Substitutions in an antibody Fv against an acyl-CoA synthetase

The target was acyl-CoA synthetase (AMP-forming)/AMP-acid ligase II from Parvibacter caecicola, possibly a single domain of it.

Target sequence: MTYLEEDAQRHPEKCAVEEESRSCSYGELLQLSRCVGSALAAAGARGRAVMVFMEKGIDALAVMMGALQAGAFYVPVDPHIPAERLTLIAGVLEDPIVVVSEETAGLANEAMGGGFC

Starting heavy and light chains, each numbered sequentially: VH: EVQLQQSGPELVKPGASVKISCKASGYTSTDDDINWMKQSPEKSLEWIGEIYLGDGEKTDNQKFKAKATLTVDKSSSTAYMQLKSLTSEDSAVYYCARGRMRYWGQGTSVTVSS VL: DIVLTQSPASLAVSLGQRATISCRASESVTRIFILALQWYQQKPGQPPKVLIYANYLLKSGVPARFSGSGSGTDFSLNIHPVEEDDIAMYFCQQNLSVPRTFGGGTKLEIK

Structure prediction before any mutation:
Amino acid sequence: MTYLEEDAQRHPEKCAVEEESRSCSYGELLQLSRCVGSALAAAGARGRAVMVFMEKGIDALAVMMGALQAGAFYVPVDPHIPAERLTLIAGVLEDPIVVVSEETAGLANEAMGGGFC
Amino acid sequence: EVQLQQSGPELVKPGASVKISCKASGYTSTDDDINWMKQSPEKSLEWIGEIYLGDGEKTDNQKFKAKATLTVDKSSSTAYMQLKSLTSEDSAVYYCARGRMRYWGQGTSVTVSS
Amino acid sequence: DIVLTQSPASLAVSLGQRATISCRASESVTRIFILALQWYQQKPGQPPKVLIYANYLLKSGVPARFSGSGSGTDFSLNIHPVEEDDIAMYFCQQNLSVPRTFGGGTKLEIK
């Protein structure tokens, strides 16, 4: 575990995602990816697939970078695929960690969870 | 399909120690964590800790750090949990699980009585 | 530690109706958009069986009448329609952070 990874694990709140930006400096992207990597490590991502159920963009890139930092591998998934196919993919990946965005969290609930409140 | 086989029930006296085994079978499972849980007679579940079969790296729940010691024997794909200084409060069913707690062993009943 | 509080402690529901079990977390179980909530069914004398993982995903072989909803601190397990085979204890559990924690359980009975 590097010093950077240890710092993220000690102080996960310092890396909390605060807001999205249309443009993102390299330093901002790197910090976001470290926050994601620390959270994924705490969630047990090592050696597992991280399903990235997000639209393409800066946040999805940060999640993919964070997955690699946590010793996982990532699987980008089109958030608009049918729920039946999503369930099949998740089954093949054997206990994946699932990451969503604010935009796709509702879609994930509707697609996988049967759609009632 | 991976199965977890736990050692049998234990009836022990206060102050004793017990060592529960959890053997993984079905195919190699050296790249996964084994989680340990306590279920009290009132059915509440508590996470004791986890240990990686591949290298024995572990994370303990601080509440159980003085009570439980987790170890592994990689050659037999077996995880162990030792409970020490047993009291009646340690009487429970203990489970191991893998796959981020998707696959559970059958449980090991520990009864501490005088 | 993320404390999970389930309610109600027990629930009696008529066959064919909807059962809703609530799980409230003391702090968010969704950090950086990770879905880390699981639901278990436990019948007497058996280990817990996962029904739902990643908040919403049905484990293979679990009937679609089970569903999970919610995010952040408030989560629900829904069973509709309730069948006789559903008499069991139900637990929520979080895998976001260490220590892993469980809800106190909810006993489902048929009215």
């Amino acid at each position: 575990m590097t010093y950077l990874e240890e710092d993220a694990q000690r102080h996960p709140e310092k890396c909390a995602v605060e807001e999205e930006s249309r443009s993102c400096s390299y330093g901002e992207l790197l910090q976001l990816s470290r926050c994601v990597g620390s959270a994924l490590a705490a969630a047990g991502a090592r050696g597992r697939a991280v399903m990235v159920f997000m639209e393409k963009g800066i946040d999805a890139l940060a999640v993919m970078m964070g997955a690699l930092q946590a010793g996982a591998f990532y699987v980008p998934v089109d958030p608009h695929i049918p729920a039946e196919r999503l369930t099949l993919i998740a089954g093949v990946l054997e206990d994946p960690i699932v990451v969503v965005s604010e935009e796709t969290a509702g879609l994930a609930n509707e697609a996988m969870g049967g759609g009632f409140c | 399909e991976v199965q977890l086989q736990q050692s049998g029930p234990e009836l022990v006296k206060p102050g004793a120690s017990v060592k529960i085994s959890c053997k993984a079978s079905g195919y190699t499972s050296t790249d996964d964590d084994i989680n340990w849980m306590k279920q009290s007679p009132e059915k509440s579940l508590e996470w004791i800790g986890e240990i990686y079969l591949g290298d024995g790296e572990k994370t303990d729940n601080q509440k159980f750090k003085a009570k439980a010691t987790l170890t592994v024997d990689k050659s037999s794909s077996t995880a162990y949990m030792q409970l020490k200084s047993l009291t009646s409060e340690d009487s429970a069913v203990y489970y191991c699980a893998r796959g981020r707690m998707r696959y559970w062993g059958q449980g090991t009943s520990v009864t501490v009585s005088s | 530690d993320i404390v999970l509080t389930q309610s109600p402690a027990s629930l009696a529901v008529s066959l064919g109706q909807r059962a809703t079990i609530s799980c409230r977390a003391s702090e968010s179980v969704t950090r950086i958009f990770i879905l880390a909530l699981q639901w278990y069914q436990q019948k007497p004398g058996q280990p817990p069986k996962v029904l739902i993982y990643a908040n919403y995903l049905l484990k293979s072989g679990v009937p679609a009448r089970f569903s999970g909803s919610g995010s952040g601190t408030d989560f629900s397990l829904n069973i509709h329609p309730v069948e006789e085979d559903d008499i069991a204890m139900y637990f929520c559990q979080q895998n976001l952070s260490v220590p892993r924690t469980f809800g106190g359980g909810t006993k489902l009975e048929i009215k």

Every structure and outcome here was predicted by a computer model, and none has been tested experimentally.

The first trial changed heavy glutamate 57 to tyrosine, light tyrosine 53 to lysine and light tyrosine 56 to serine. It was predicted to be strongly deleterious, and the parent sequence stayed. Heavy Glu57 had formed a salt bridge with target Arg46, while the light tyrosines had rested on target Pro96 and on the helix bearing Ala108, Asn109 and Met112. The variant could not be placed reliably, and with a charge and both rings removed together, no single loss could be blamed.

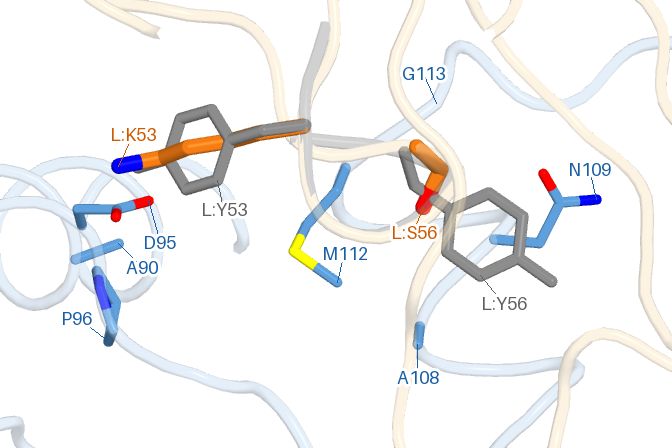
Light tyrosine 53 to lysine and tyrosine 56 to serine, laid onto the parent pose near target Pro96 and Met112, with old side chains gray, new ones orange and target residues blue. Only one of the repeated predictions is pictured each time, with dashes for its possible hydrogen bonds; only those that persist from model to model count as bonds in the text.

Next, light tyrosine 53 to leucine with light leucine 57 to isoleucine proved far inferior by the score. The original residues had covered target Pro96 and Met112, and without them the binding mode became uncertain. Both replacements were hydrophobic, so shape may have mattered here: leucine lacks a flat ring, and isoleucine branches closer to the backbone.

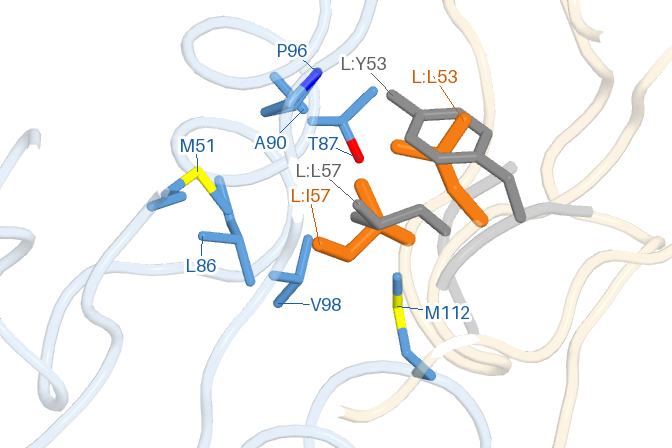
Light tyrosine 53 to leucine and leucine 57 to isoleucine, with target Pro96, Val98 and Met112.

With heavy tyrosine 52 to phenylalanine and light isoleucine 32 to glycine, the antibody was predicted to bind more tightly, and this became the parent sequence. Heavy Phe52 still lay against target Arg46, so that contact needed no hydroxyl. Light Gly32 gave up packing on target Cys35 and Val36 and only grazed Val100. Glycine may have let CDR-L1 settle more comfortably, but the contacts alone did not explain the gain.

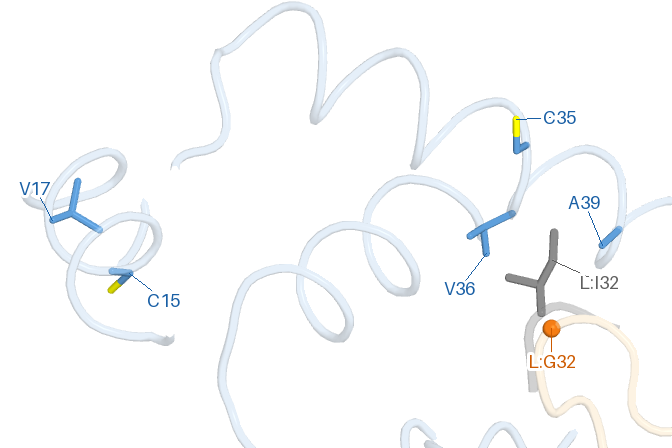
Light isoleucine 32 to glycine, with target Cys35, Val36 and Ala39.

Heavy aspartate 55 to glutamate, paired with light leucine 96 to phenylalanine, was predicted to be deleterious and was dropped. Heavy Asp55 had made a salt bridge with target Arg46, whereas the longer glutamate found no stable partner. Light Phe96, like the leucine, only brushed the target helix around Ala43, and heavy Arg100 stopped packing on target Arg48. Keeping a charge had not been enough to keep its bridge.

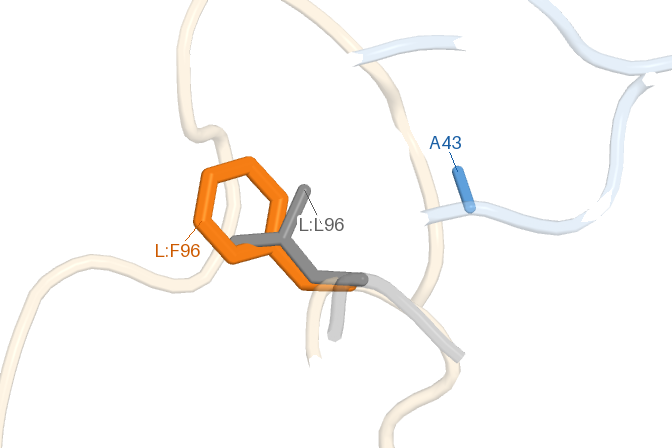
Light leucine 96 to phenylalanine, beside target Ala43.

The following trial made three light-chain substitutions: leucine 35 to glycine, leucine 57 to tyrosine and arginine 100 to lysine. Predicted binding was much weaker, and no convincing complex emerged. Light Leu35 had hydrogen-bonded backbone to backbone with target Val98 while packing on Val98 and Val100. Light Leu57 had met target Ala90 and Met112, and light Arg100 had bonded to the backbone of target Ala42. Glycine could have loosened the strand pairing, though the other substitutions may have contributed.

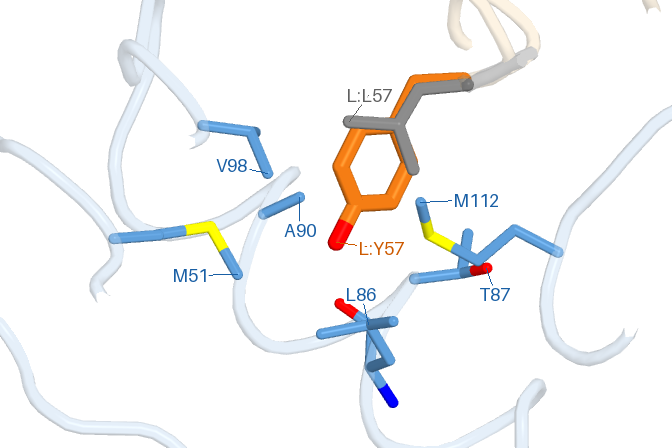
Light leucine 57 to tyrosine, laid onto the parent pose near target Ala90, Val98 and Met112.

Changing heavy arginine 102 to lysine and light tyrosine 53 to isoleucine gave an inferior design by the score. Heavy Lys102 stayed against target Asp95 but lost the salt bridge, and light Ile53 hardly reached target Pro96. Heavy Arg100 picked up a contact with target Gly44, but the parent sequence stood. Proline packs well against aromatic faces, which might explain why removing this ring had again accompanied a loss.

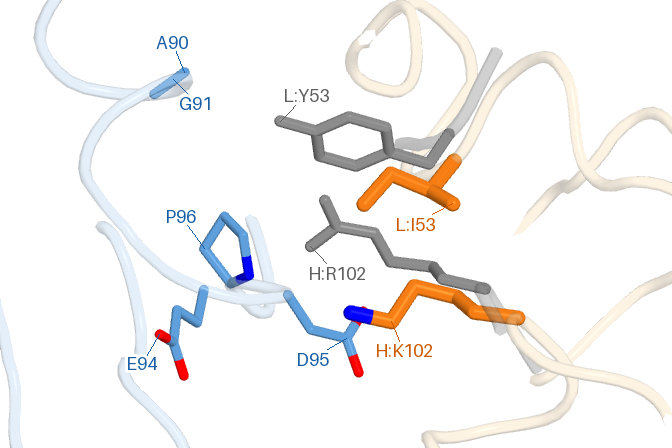
Heavy arginine 102 to lysine and light tyrosine 53 to isoleucine, with target Asp95 and Pro96.

Heavy phenylalanine 52 to tyrosine, together with light alanine 54 to leucine, was predicted to be severely deleterious. Neither the ring's contact with target Arg46 nor the alanine's with target Val98 could be assessed, because the complex was no longer well defined. Since the starting design had accommodated heavy Tyr52, light Leu54 was the likelier cause, probably crowding a space that suited a methyl group.

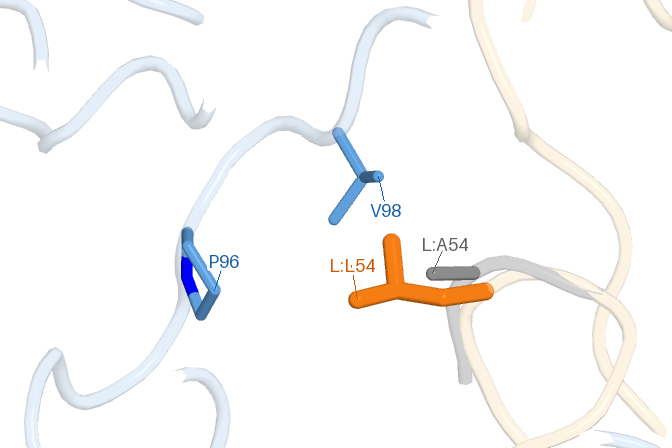
Light alanine 54 to leucine, with target Pro96 and Val98.

Then came light isoleucine 34 to proline and light tyrosine 56 to histidine, a pair far inferior by the score, with no dependable placement. Light Ile34 had packed on target Ala39, Leu40 and Ala43, and light Tyr56 along the target from Ala108 to Gly113. Proline restricts the backbone and might have distorted the neighbouring strand pairing, although its effect was not separated from the histidine's.

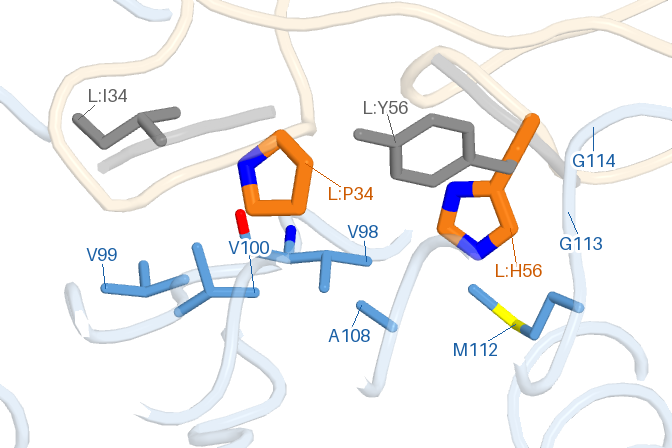
Light isoleucine 34 to proline and tyrosine 56 to histidine, laid onto the parent pose near target Val98, Val100 and Met112.

Heavy arginine 102 to methionine and light tyrosine 56 to serine were predicted to be beneficial, and both entered the parent sequence. Heavy Met102 packed on target Asp95 without a salt bridge, while heavy Arg100 and Tyr103 gained hydrogen bonds to that aspartate. Light Ser56 only skimmed target Asn109, Met112 and Gly113. The rearrangement around Asp95 may have outweighed the lost packing. Serine's success here also suggested that the first trial had failed through its other substitutions.

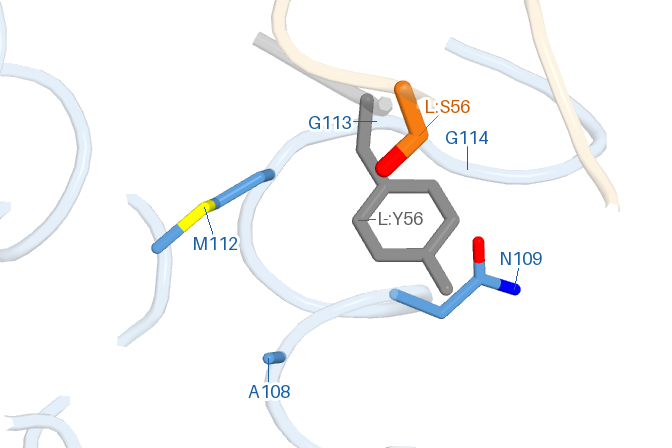
Light tyrosine 56 to serine, with target Asn109, Met112 and Gly113.

When heavy glycine 99 to phenylalanine was combined with light arginine 100 to phenylalanine, the antibody was predicted to bind far more weakly and had no clear position on the target. Heavy Gly99 had sat at the edge of target Arg48, where a ring might not fit. At light position 100, phenylalanine could not supply the arginine's hydrogen bond to the backbone of target Ala42. Either could have been responsible.

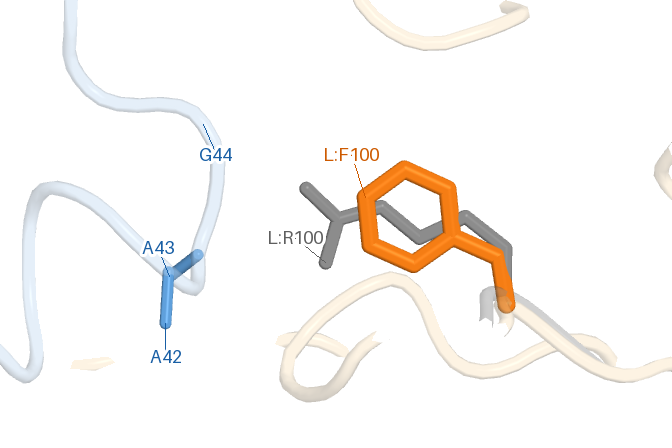
Light arginine 100 to phenylalanine, laid onto the parent pose near target Ala42, Ala43 and Gly44.

Light tyrosine 53 to glutamate with light alanine 54 to valine was also predicted to be strongly deleterious, leaving the binding mode unresolved. The tyrosine had packed on target Asp95 and Pro96, so glutamate would have brought like charges together. Valine added bulk where the alanine met target Val98, perhaps crowding it as leucine seemed to have done.

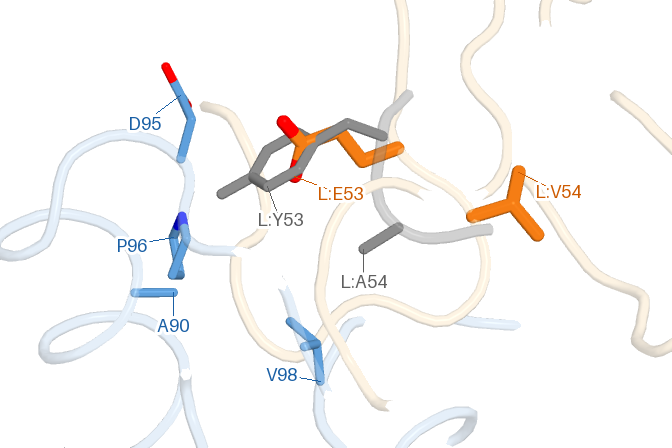
Light tyrosine 53 to glutamate and alanine 54 to valine, laid onto the parent pose near target Asp95, Pro96 and Val98.

Heavy glycine 56 to serine and light arginine 31 to lysine yielded a design superior by the score, which became the parent sequence. Neither position held a lasting target contact before or after. Instead the pose shifted: light Phe33 reached target Met112, light Ile34 reached target Phe116, and light Leu57 left target Met112. The effect was presumably indirect, and these contacts did not reveal its cause.

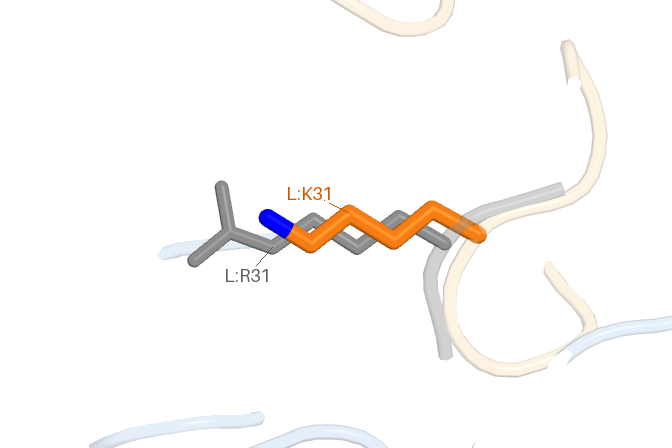
Light arginine 31 to lysine, with no target residue close enough to draw.

Another trial changed heavy aspartate 33 to threonine, light phenylalanine 33 to tyrosine and light tyrosine 53 to histidine. Binding was predicted to be tighter, and all three were carried forward. Heavy Thr33 hydrogen-bonded to target Arg48, where the aspartate had made no consistent contact. Light Tyr33 kept the backbone bond to target Val100 and the packing on Ser101, but no longer packed on Val100 or Met112. Light His53 left target Asp95 yet kept a ring on Pro96. Heavy Arg100 gained packing on target Arg48 and a salt bridge to Asp95, which lost its contacts with heavy Tyr103 and light Lys59. The new polar interactions plausibly helped, though no substitution was isolated.

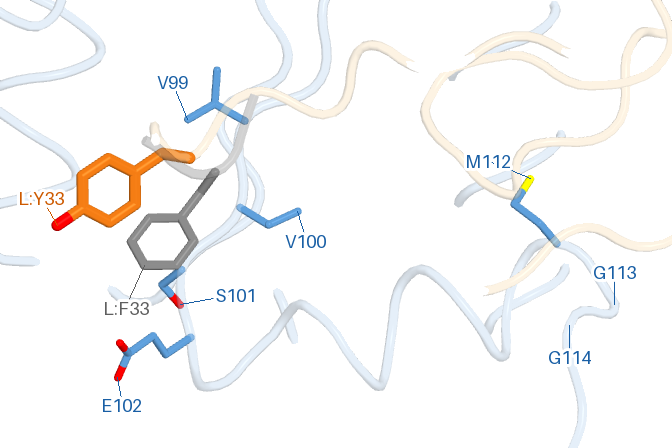
Light phenylalanine 33 to tyrosine, with target Val100, Ser101 and Met112.

Heavy phenylalanine 52 to glutamine with heavy methionine 102 to lysine was far inferior by the score. Heavy Gln52 still touched target Arg46, and heavy Lys102 added a salt bridge to target Asp95. Target Arg48 gained a bridge to heavy Asp32 but lost its bond to heavy Thr33, and light Arg100 lost its packing on target Ala43. Extra salt bridges thus did not ensure improvement; losing the aromatic face against Arg46 may have cost more.

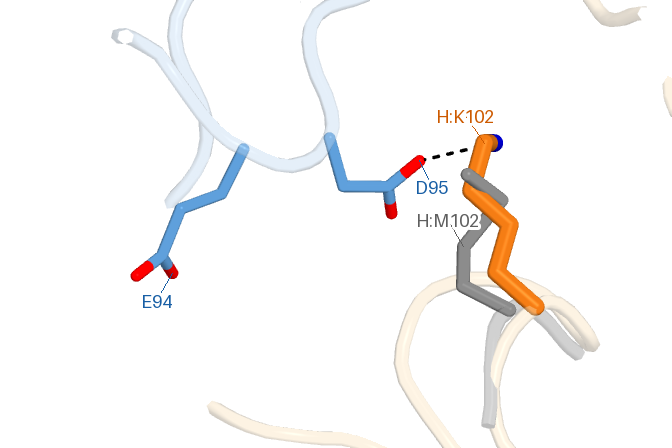
Heavy methionine 102 to lysine, with target Glu94 and Asp95.

Light tyrosine 33 to tryptophan and light serine 56 to isoleucine were predicted to weaken binding, so the parent sequence was retained. Light Trp33 kept the backbone bond to target Val100 and packed there instead of on Ser101. Light Ile56 covered more of the target helix but lost serine's hydrogen bond to the Ala108 backbone. The pose shifted, separating light His53 from target Pro96 and breaking the backbone hydrogen bond between heavy Arg100 and target Asp95. The added bulk may have displaced better contacts.

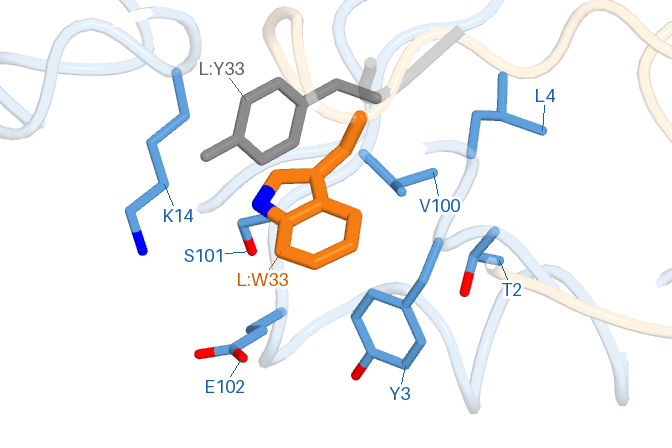
Light tyrosine 33 to tryptophan, with target Val100, Ser101 and Glu102.

The best design overall was the one that introduced heavy Thr33, light Tyr33 and light His53. It also carried heavy Phe52, Ser56 and Met102 and light Lys31, Gly32 and Ser56. It was far superior to the start by the score, with a confidently predicted interface.

Its sequence: VH: EVQLQQSGPELVKPGASVKISCKASGYTSTDDTINWMKQSPEKSLEWIGEIFLGDSEKTDNQKFKAKATLTVDKSSSTAYMQLKSLTSEDSAVYYCARGRMMYWGQGTSVTVSS VL: DIVLTQSPASLAVSLGQRATISCRASESVTKGYILALQWYQQKPGQPPKVLIHANSLLKSGVPARFSGSGSGTDFSLNIHPVEEDDIAMYFCQQNLSVPRTFGGGTKLEIK

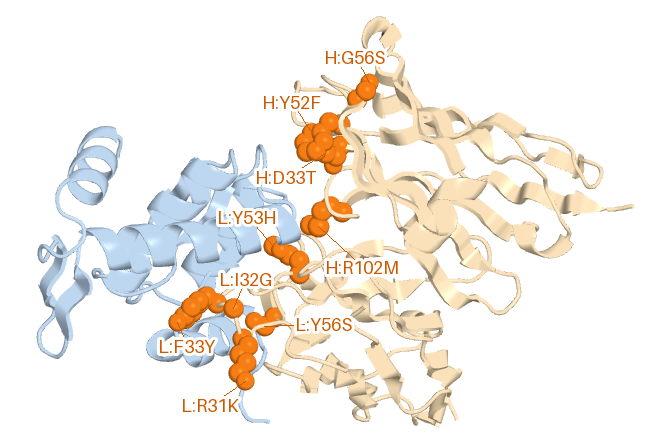
The final complex, with the target pale blue, the antibody pale orange and side chains differing from the start as orange spheres.

Taken together, the predictions favored a light chain that paired its backbone with target Val98 and Val100 through positions 35 and 33. Around that pairing, they favored aliphatic side chains at light 34, 35 and 57, a small alanine at 54, a ring at 53 against target Pro96, serine at 56 beside target Ala108, and arginine at 100 reaching the backbone of target Ala42.

On the heavy chain, they favored Asp31, Asp55, Glu57 and an aromatic residue at 52 around target Arg46, with Thr33 and Glu50 meeting target Arg48. Target Asp95 was best served by heavy Arg100, with neutral methionine at 102.

They disfavored bulk at light 54, non-aromatic residues at light 53, proline or glycine at light 34 and 35 respectively, and lysine at heavy 102. Because every trial combined substitutions, these preferences at individual positions remained inferences.